# A minibinder for the helical face of Ancylobacter acyl carrier protein

The binder covers a largely helical surface of Ancylobacter acyl carrier protein, where a hydrophobic patch lies between arginines on one side and acidic residues on the other. It has 71 residues in three helices, the first two of which meet the target.

Target sequence: MQTSLDSERVLRWIVIYLAVISGEDSETIDLDSHLSHFDIDSVDAVEMALQFETTFNRPIGAEFFLVSELTIRELAGRIVANAAGHHV

Starting binder: MREREEELERFRRALEFLVRRLLRRGASREEIRRRIMMFVNLQVEDAESEEEAEAALDLAEEVIAEVLRGQ

The two are predicted to dock like this:
Amino acid sequence: MQTSLDSERVLRWIVIYLAVISGEDSETIDLDSHLSHFDIDSVDAVEMALQFETTFNRPIGAEFFLVSELTIRELAGRIVANAAGHHV
Amino acid sequence: MREREEELERFRRALEFLVRRLLRRGASREEIRRRIMMFVNLQVEDAESEEEAEAALDLAEEVIAEVLRGQ
């Protein structure tokens, strides 16, 4: 494993987390749904970021989950890209 | 205190948050258990040992019972 996250695993985690907080079935969540669909407020975003850090053992800014125009697929891609290119 | 204990406390808090959020949305006790266990099962897929997986599952059952009992 290089320094990058597995994109499929990140996608699955996001879908399940959103299913839990929204009450929707994970099987009905479309990866091309926008984050605005899930009514994520700032408290939700902070908690999601903390749980992401616990799950993937790397920090993430809560602001990733507040970009309402992103789709779930785009969010996962940004997270994976951030983990890979974040070193300067 | 140990770093592992701090990780478990963060996970416990996350589970409590999720259970309470589901209650606010009107989820039944059985639905809450099902959804929380779905999330926890995702976590245990990454467990480094059977002990770590069992600890996560045990913690989830404790949190669900505790939060729902307080209702």
């Amino acid at each position: 494993m290089q320094t990058s996250l597995d994109s499929e695993r990140v996608l699955r985690w996001i879908v399940i987390y959103l299913a839990v907080i929204s009450g929707e079935d994970s099987e009905t969540i479309d990866l091309d749904s926008h984050l605005s669909h899930f009514d994520i407020d700032s408290v939700d975003a902070v908690e999601m970021a903390l749980q992401f850090e616990t799950t993937f053992n790397r920090p993430i800014g809560a602001e990733f989950f507040l970009v309402s125009e992103l789709t779930i697929r785009e969010l996962a891609g940004r997270i994976v890209a951030n983990a890979a290119g974040h070193h300067v | 205190m140990r770093e592992r204990e701090e990780e478990l406390e963060r996970f416990r808090r996350a589970l409590e948050f999720l259970v309470r959020r589901l209650l606010r949305r009107g989820a039944s006790r059985e639905e809450i258990r099902r959804r929380i266990m779905m999330f926890v099962n995702l976590q245990v897929e990454d467990a480094e040992s059977e002990e770590e997986a069992e600890a996560a599952l045990d913690l989830a059952e404790e949190v669900i019972a505790e939060v729902l009992r307080g209702q």

At the start, binder Leu18, Leu22, Met38, Phe39 and Leu42 cover the patch formed by target Trp13, Ile16, Tyr17 and Val20. Around it, binder Arg21, Glu45 and Asp46 form salt bridges with target Asp44, Arg12 and Arg9, respectively. However plausible, the structures and binding effects described here are all computed, not measured. Each variant is built on, and compared with, the current lead, meaning the best design so far.

## Leu22His

Swapping in Leu22His is predicted to make a stronger binder. In helix 1, leucine only rests against target Val20, whereas histidine hydrogen-bonds to that residue's backbone and packs against target Ile21. The gain plausibly comes from a ring that suits both the polar backbone and the nonpolar side chains at the patch's edge. Binder Arg25 also gains a salt bridge to target Asp39. This variant becomes the current lead.

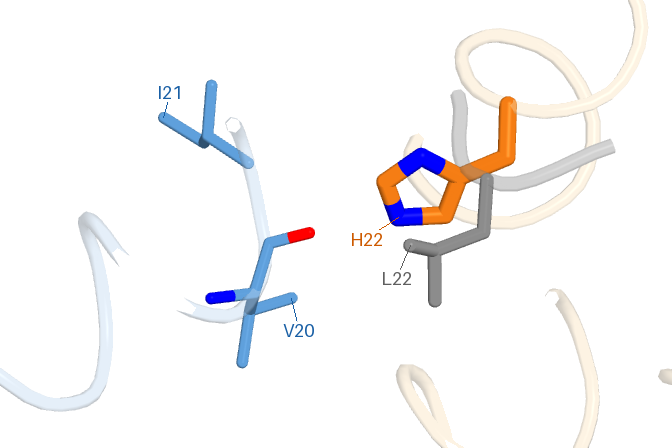
Leu22His beside target Val20 and Ile21, with the old side chain gray, the new one orange and target residues blue. The close-ups each come from a single predicted structure, whose polar contacts are dashed; a bond that most other predictions lack is treated as absent in the text.

## Met38Glu, Phe39Thr and Leu42Phe

Met38Glu, Phe39Thr and Leu42Phe are evaluated together, and the modelled binder is far looser than the current lead, with no reliable placement on the target. The original helix 2 residues cover the hydrophobic patch. Putting a charge and a small polar side chain there probably spoils that cover, though the individual effects cannot be separated. None is kept.

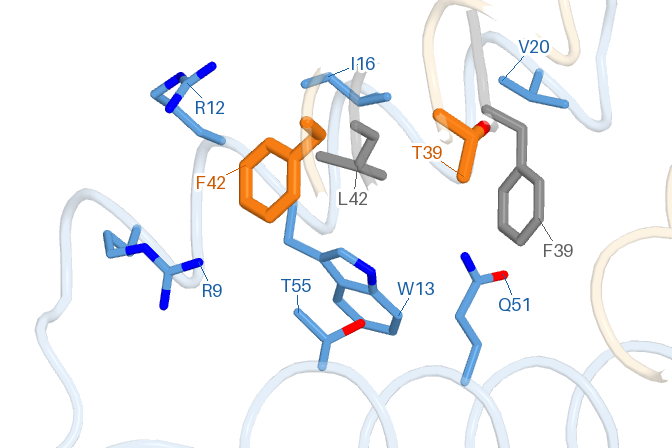
Leu42Phe and Phe39Thr near target Trp13, Ile16, Val20 and Gln51.

## Glu3Pro, Ile36Val and Glu45Leu

With the current lead as the baseline, Glu3Pro, Ile36Val and Glu45Leu sharply lower predicted affinity, leaving the binding mode uncertain. Leucine cannot reproduce the salt bridge from binder Glu45 to target Arg12. Binder Glu3 and Ile36 have no lasting target contacts, so any harm there may come through helix stability or core packing. The lead is unchanged.

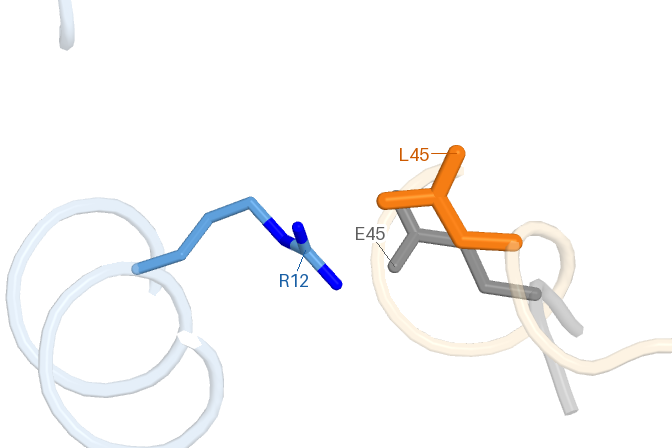
Glu45Leu beside target Arg12.

## Phe17Arg, Arg25Tyr and Met38Val

Introducing Phe17Arg, Arg25Tyr and Met38Val is expected to leave a much weaker binder. In the lead, Phe17 lies against target Val43 and Glu47, Arg25 pairs with target Asp39, and Met38 covers target Ala19 and Val20. The variant yields no dependable complex, perhaps because it gives up a packing ring, a salt bridge and hydrophobic reach at once. It is dropped.

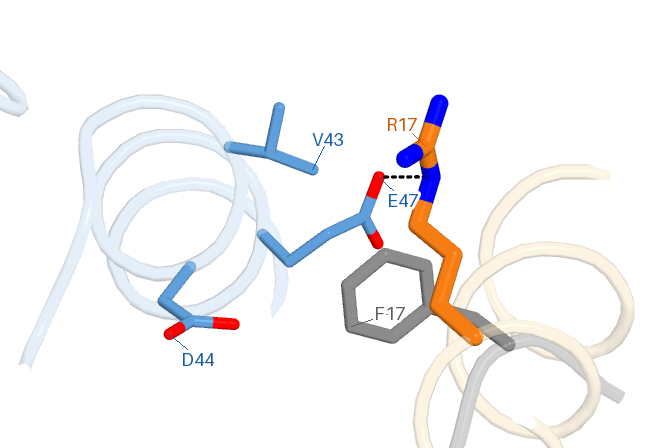
Phe17Arg near target Val43, Asp44 and Glu47.

## Arg10Gly, Phe17Tyr and Ala27Val

The variant with Arg10Gly, Phe17Tyr and Ala27Val is computed to bind more tightly than the current lead. Binder Tyr17 preserves the ring's packing against target Val43 and Glu47 and adds hydrogen bonds to the side chain and backbone of target Asp44. That is a likely contribution, though it is not isolated. Binder Arg10 has no stable contact in the lead, Gly10 only grazes target Gln51 and Thr54, and loop position 27 stays out of the interface. All three carry forward.

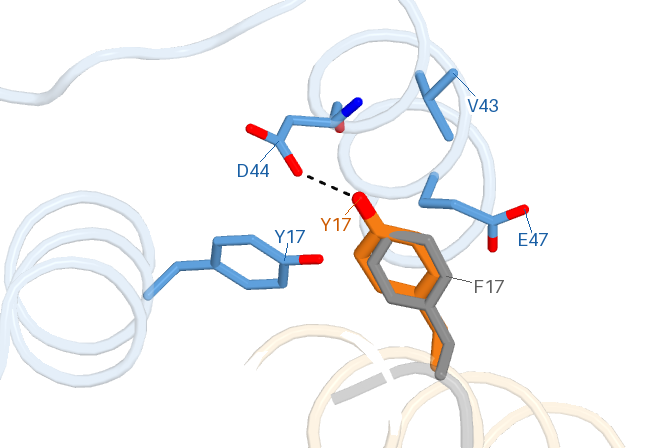
Phe17Tyr among target Tyr17, Val43, Asp44 and Glu47.

## Met38Leu, Phe39Tyr and Leu42Phe

Relative to the current lead, Met38Leu, Phe39Tyr and Leu42Phe raise predicted affinity. Binder position 38 shifts from target Ala19 to Ile16 while holding Val20, and position 39 keeps target Tyr17 but leaves Gln51. Binder Phe42 retains leucine's contacts with target Arg12, Trp13 and Ile16 and extends to Arg9. The backbone of binder Gly10 also gains a hydrogen bond to target Gln51.

All three are kept. Leu42Phe also appears in the much weaker variant with Glu38 and Thr39, which suggests that its companions matter, and here they preserve the hydrophobic cover.

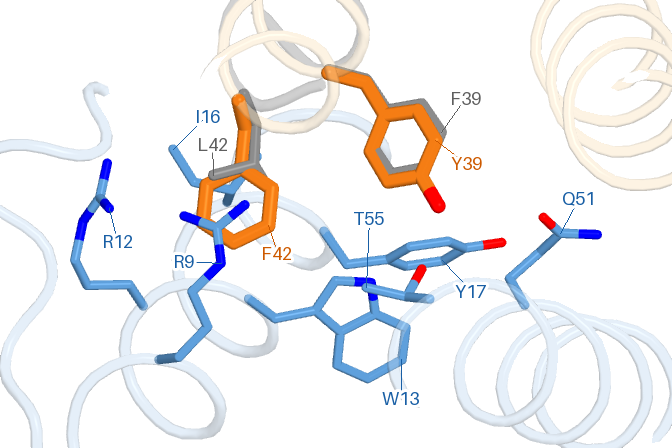
Phe39Tyr and Leu42Phe near target Arg9, Arg12, Trp13, Ile16 and Tyr17.

## Gly10Tyr, His22Tyr and Arg35Tyr

Swapping in Gly10Tyr, His22Tyr and Arg35Tyr leaves a far weaker binder in the prediction, without a trustworthy bound structure. In the lead, these positions meet target Gln51, Val20 and Gly23, partly through backbone hydrogen bonds. Bulky tyrosines may not fit such close approaches. The lead stands.

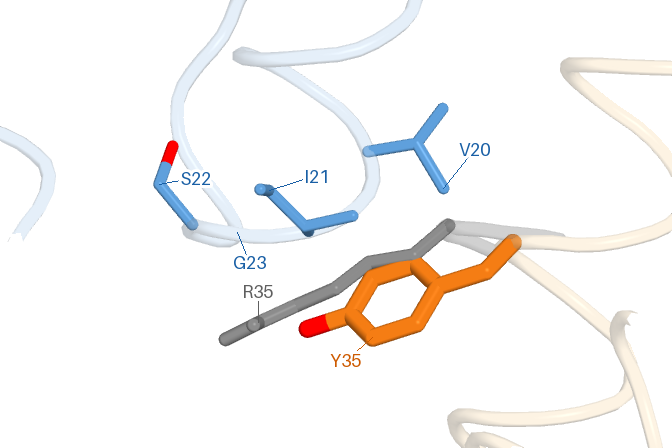
Arg35Tyr beside target Val20, Ile21, Ser22 and Gly23.

## Arg35Lys

Arg35Lys is evaluated alone, and the predicted complex is far looser than that of the current lead. Arginine in helix 2 lies across target Val20 and Gly23. Lysine keeps Gly23 and gains a hydrogen bond to the target Glu24 backbone and a salt bridge to target Asp25, but leaves Val20. Elsewhere, binder Tyr17 loses its bond to the target Asp44 backbone, and binder Arg25 its bridge to target Asp39.

Since the charge is unchanged, arginine's shape appears to matter, perhaps in seating both helices. Arg35 stays.

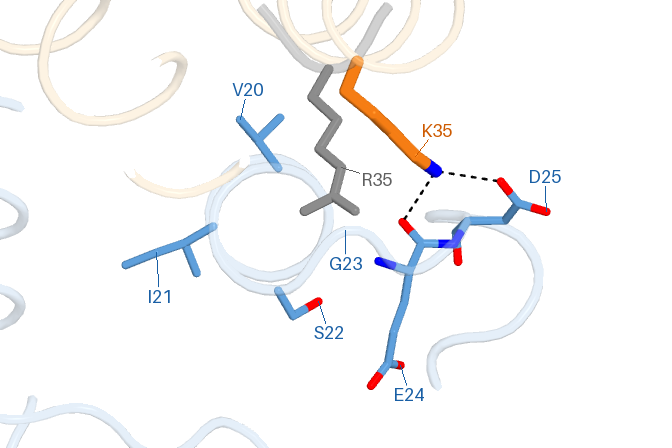
Arg35Lys near target Val20, Gly23, Glu24 and Asp25.

## Arg21Val and Phe42Trp

Against the current lead, Arg21Val and Phe42Trp lower computed affinity. Binder Arg21 bridges to target Asp44 and both packs against and hydrogen-bonds to target Ile21, which the short, neutral valine scarcely reaches. Tryptophan at binder position 42 trades target Arg9 for Thr55. The lost arginine contacts are a plausible cause, but the larger ring may contribute. Neither is kept.

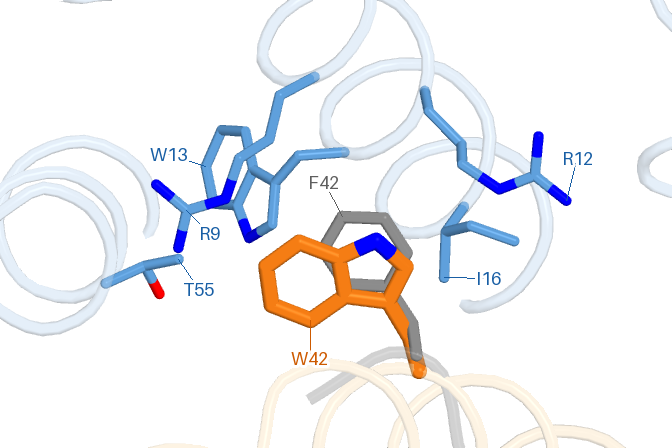
Phe42Trp among target Arg9, Arg12, Trp13, Ile16 and Thr55.

## Glu7Gln, His22Asn and Phe42Asn

Bringing in Glu7Gln, His22Asn and Phe42Asn is expected to weaken binding. Binder Asn22 lacks histidine's hydrogen bond to the target Val20 backbone. Binder Asn42 hydrogen-bonds to target Arg12 but keeps only Ile16 of the ring's packing partners, while position 7 brushes target Thr54 either way. The smaller amides probably cover too little surface, and the variant is set aside.

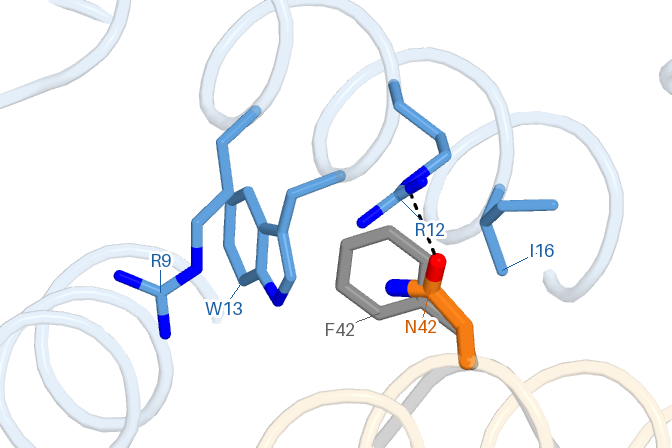
Phe42Asn near target Arg9, Arg12, Trp13 and Ile16.

## Gly10Thr, Ala14Leu and Phe42Glu

With Gly10Thr, Ala14Leu and Phe42Glu under evaluation, the modelled binder is much looser than the current lead. Binder Glu42 packs only against target Ile16 and forms no salt bridge with the nearby arginines, so its charge seems a poor exchange for the ring. Binder Leu14 adds contact with target Tyr17, but Thr10 loses glycine's backbone hydrogen bond to target Gln51. None carries forward.

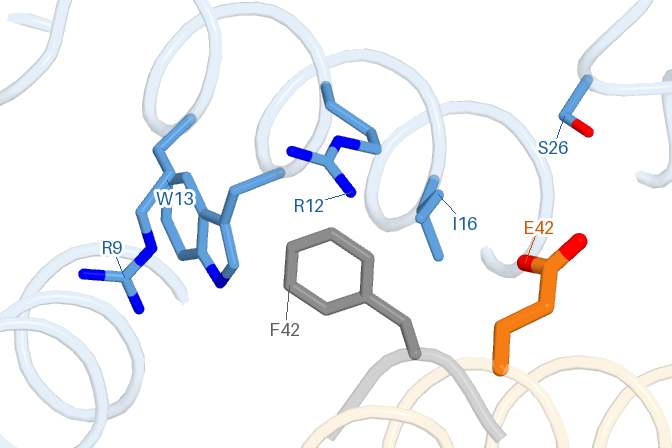
Phe42Glu near target Arg9, Arg12, Trp13 and Ile16.

## Val19Thr and Leu68Ile

Taking the current lead as the baseline, Val19Thr and Leu68Ile raise predicted affinity. These binder positions, in helices 1 and 3, have no persistent contact with the target before or after, so the contacts do not explain the gain. Both join the lead.

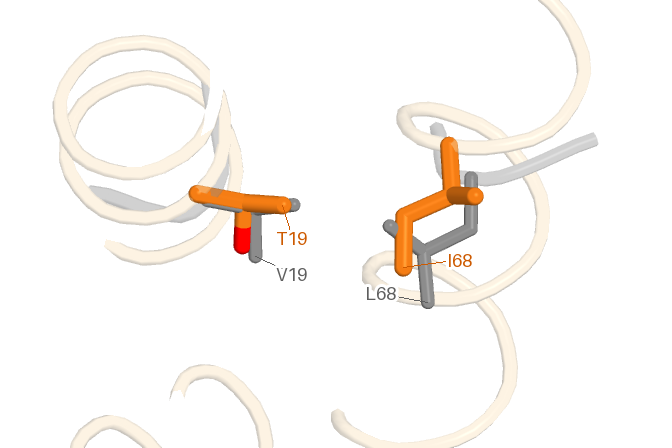
Val19Thr and Leu68Ile, with no target residue close enough to be drawn.

## Glu7Gln, Arg13Gly, Leu38Glu and Asp46Ile

Swapping in Glu7Gln, Arg13Gly, Leu38Glu and Asp46Ile is predicted to give a weaker binder. The salt bridges from binder Arg13 to target Glu47 and from binder Asp46 to target Arg9 disappear. Binder position 38 exchanges packing against target Ile16 and Val20 for a hydrogen bond to Ser26, and binder Gln7 bonds to the target Thr54 backbone. These new bonds apparently do not repay the losses, and the lead remains.

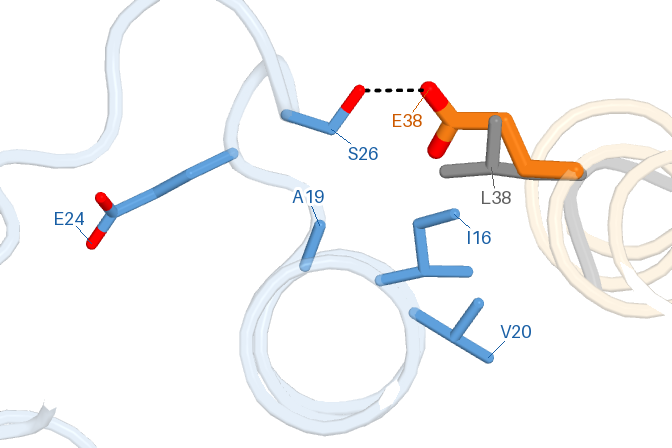
Leu38Glu near target Ile16, Val20 and Ser26.

## Ala14Val, Leu38Tyr and Asp46Asn

The combination of Ala14Val, Leu38Tyr and Asp46Asn is computed to bind far more loosely than the current lead. Binder Tyr38 keeps target Ile16 but leaves Val20 for Ser26, and neutral Asn46 gives up the salt bridge to target Arg9. Binder Val14 still meets target Gln51, yet Gly10 loses its bond to that residue, possibly because the branched side chain crowds the approach. The variant is discarded.

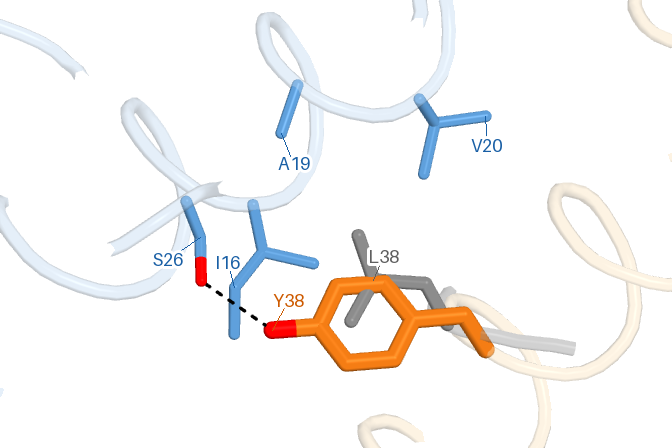
Leu38Tyr beside target Ile16, Ala19, Val20 and Ser26.

## Glu7Arg, Tyr17Lys, Glu31Lys and Phe42Leu

Compared with the current lead, Glu7Arg, Tyr17Lys, Glu31Lys and Phe42Leu greatly lower predicted affinity, and no convincing complex emerges. The binder loses one ring against target Val43, Asp44 and Glu47 and another against target Arg12, Trp13 and Ile16. This may matter more than the charge reversals at binder positions 7 and 31, which have little or no target contact. None is retained.

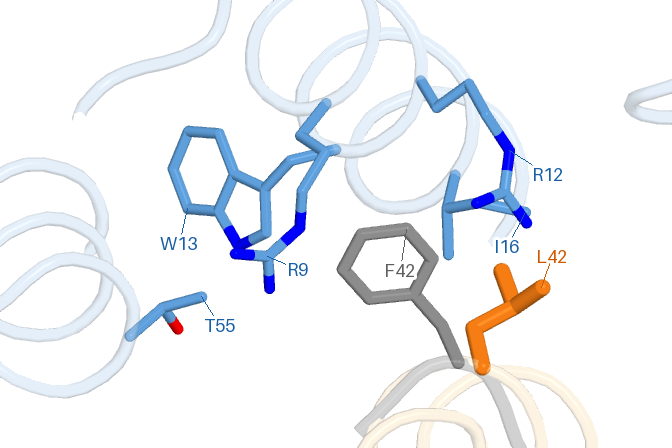
Phe42Leu, laid onto the earlier design's pose, near target Arg12, Trp13 and Ile16.

## Leu18Glu, Leu38Phe and Asp46Glu

Introducing Leu18Glu, Leu38Phe and Asp46Glu is expected to leave a much weaker binder. Binder Leu18 packs against target Tyr17 and Val20; glutamate hydrogen-bonds to the tyrosine but puts a charge against the valine, probably at a cost in lost hydration. Binder Phe38 moves off target Ile16 toward Ala19 and Asp25, while Glu46 preserves the bridge to target Arg9. The lead is unchanged.

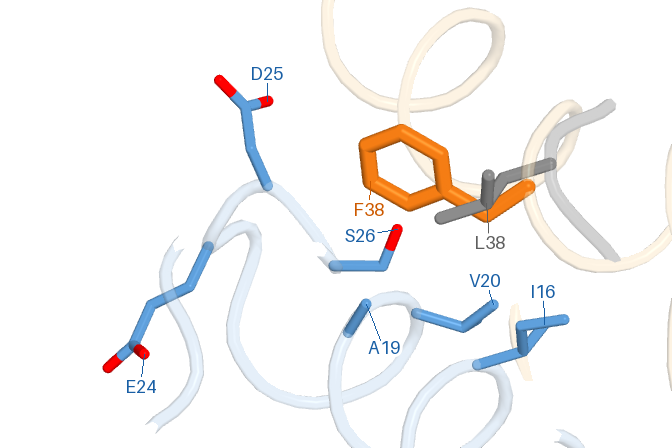
Leu38Phe near target Ile16, Ala19, Val20 and Asp25.

## Arg13Asn, Arg35His and Phe42Trp

Arg13Asn, Arg35His and Phe42Trp are assessed together, and the predicted binding is far looser than the current lead's. Binder Asn13 loses the salt bridge to target Glu47 and the packing against Leu50. Binder His35 bonds to the target Gly23 backbone but, like lysine, misses Val20, and Trp42 exchanges target Arg12 for Arg9 and Thr55. The loss of two long arginines may explain much of the drop. The variant is not kept.

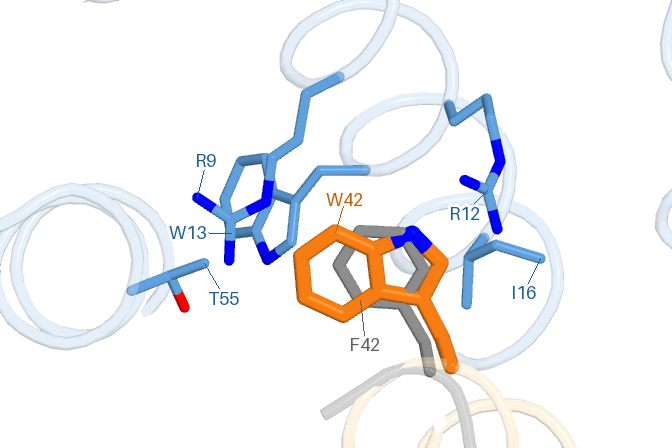
Phe42Trp beside target Arg9, Arg12, Trp13, Ile16 and Thr55.

## Glu16Arg, Leu18Tyr, Ser28Asp and Ala56Met

With the current lead as the baseline, Glu16Arg, Leu18Tyr, Ser28Asp and Ala56Met raise modelled affinity. Binder Tyr18 keeps leucine's contacts with target Tyr17 and Val20, adds Ile21 and hydrogen-bonds to Gln51. The binder's own Tyr17 leaves target Val43 and gains packing and a hydrogen bond with the target's Tyr17. Of the replaced positions, only 18 steadily touches the target, making it the likeliest contributor, although the others could act indirectly. All four are kept.

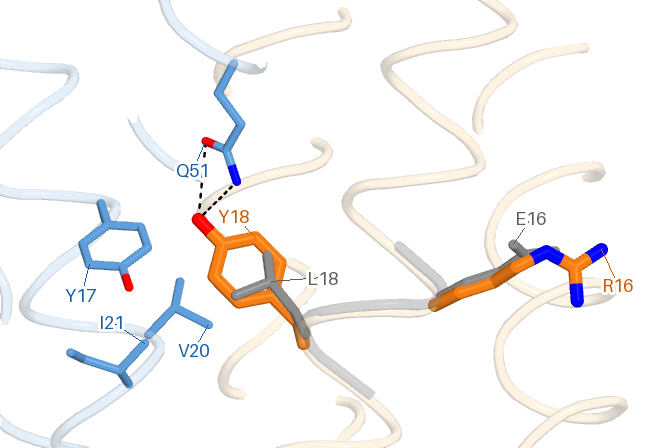
Leu18Tyr and Glu16Arg, with target Tyr17, Val20, Ile21 and Gln51.

## The resulting design and what the target wants

This lead is the best design overall and is predicted to bind far better than the starting binder.

Final binder: MREREEELEGFRRALRYYTRRHLRRGVDREEIRRRIMLYVNFQVEDAESEEEAEAMLDLAEEVIAEVIRGQ

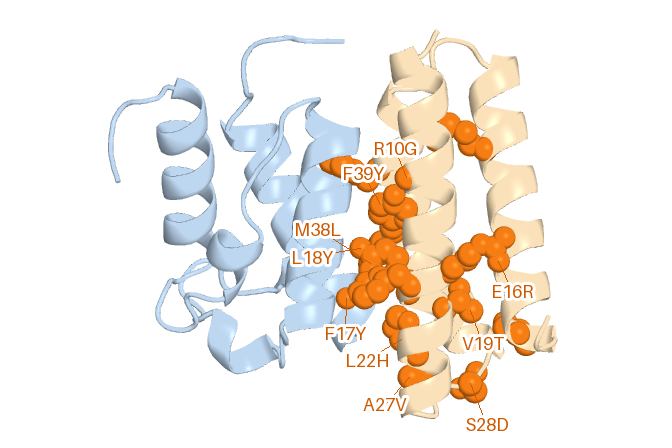
The whole final complex, with the target pale blue, the binder pale orange and side chains that differ from the start as orange spheres.

The predictions favor hydrophobic cover over target Trp13, Ile16, Tyr17, Val20 and Ile21, with hydrogen bonds added where packing is preserved. On binder helix 1, this means tyrosines at 17 and 18, reaching target Asp44 and Gln51, and histidine at 22 against the target Val20 backbone. On helix 2, it means leucine at 38, phenylalanine at 42 and arginine at 35, where even lysine fares much worse.

Around the patch, the predictions favor complementary charges: binder Arg13, Arg21 and Arg25 opposite target Glu47, Asp44 and Asp39, and binder Glu45 and Asp46 opposite target Arg12 and Arg9. Binder Gln43 adds a hydrogen bond to target Thr55.

They disfavor variants that put acidic residues at binder positions 18, 38 or 42, aromatic rings at 38 or tryptophan at 42, as well as those that enlarge Gly10 or Ala14, remove the ring at 17 or give up the surrounding salt bridges. Only Leu22His and Arg35Lys are tested alone, so the other preferences are inferred from groups of replacements.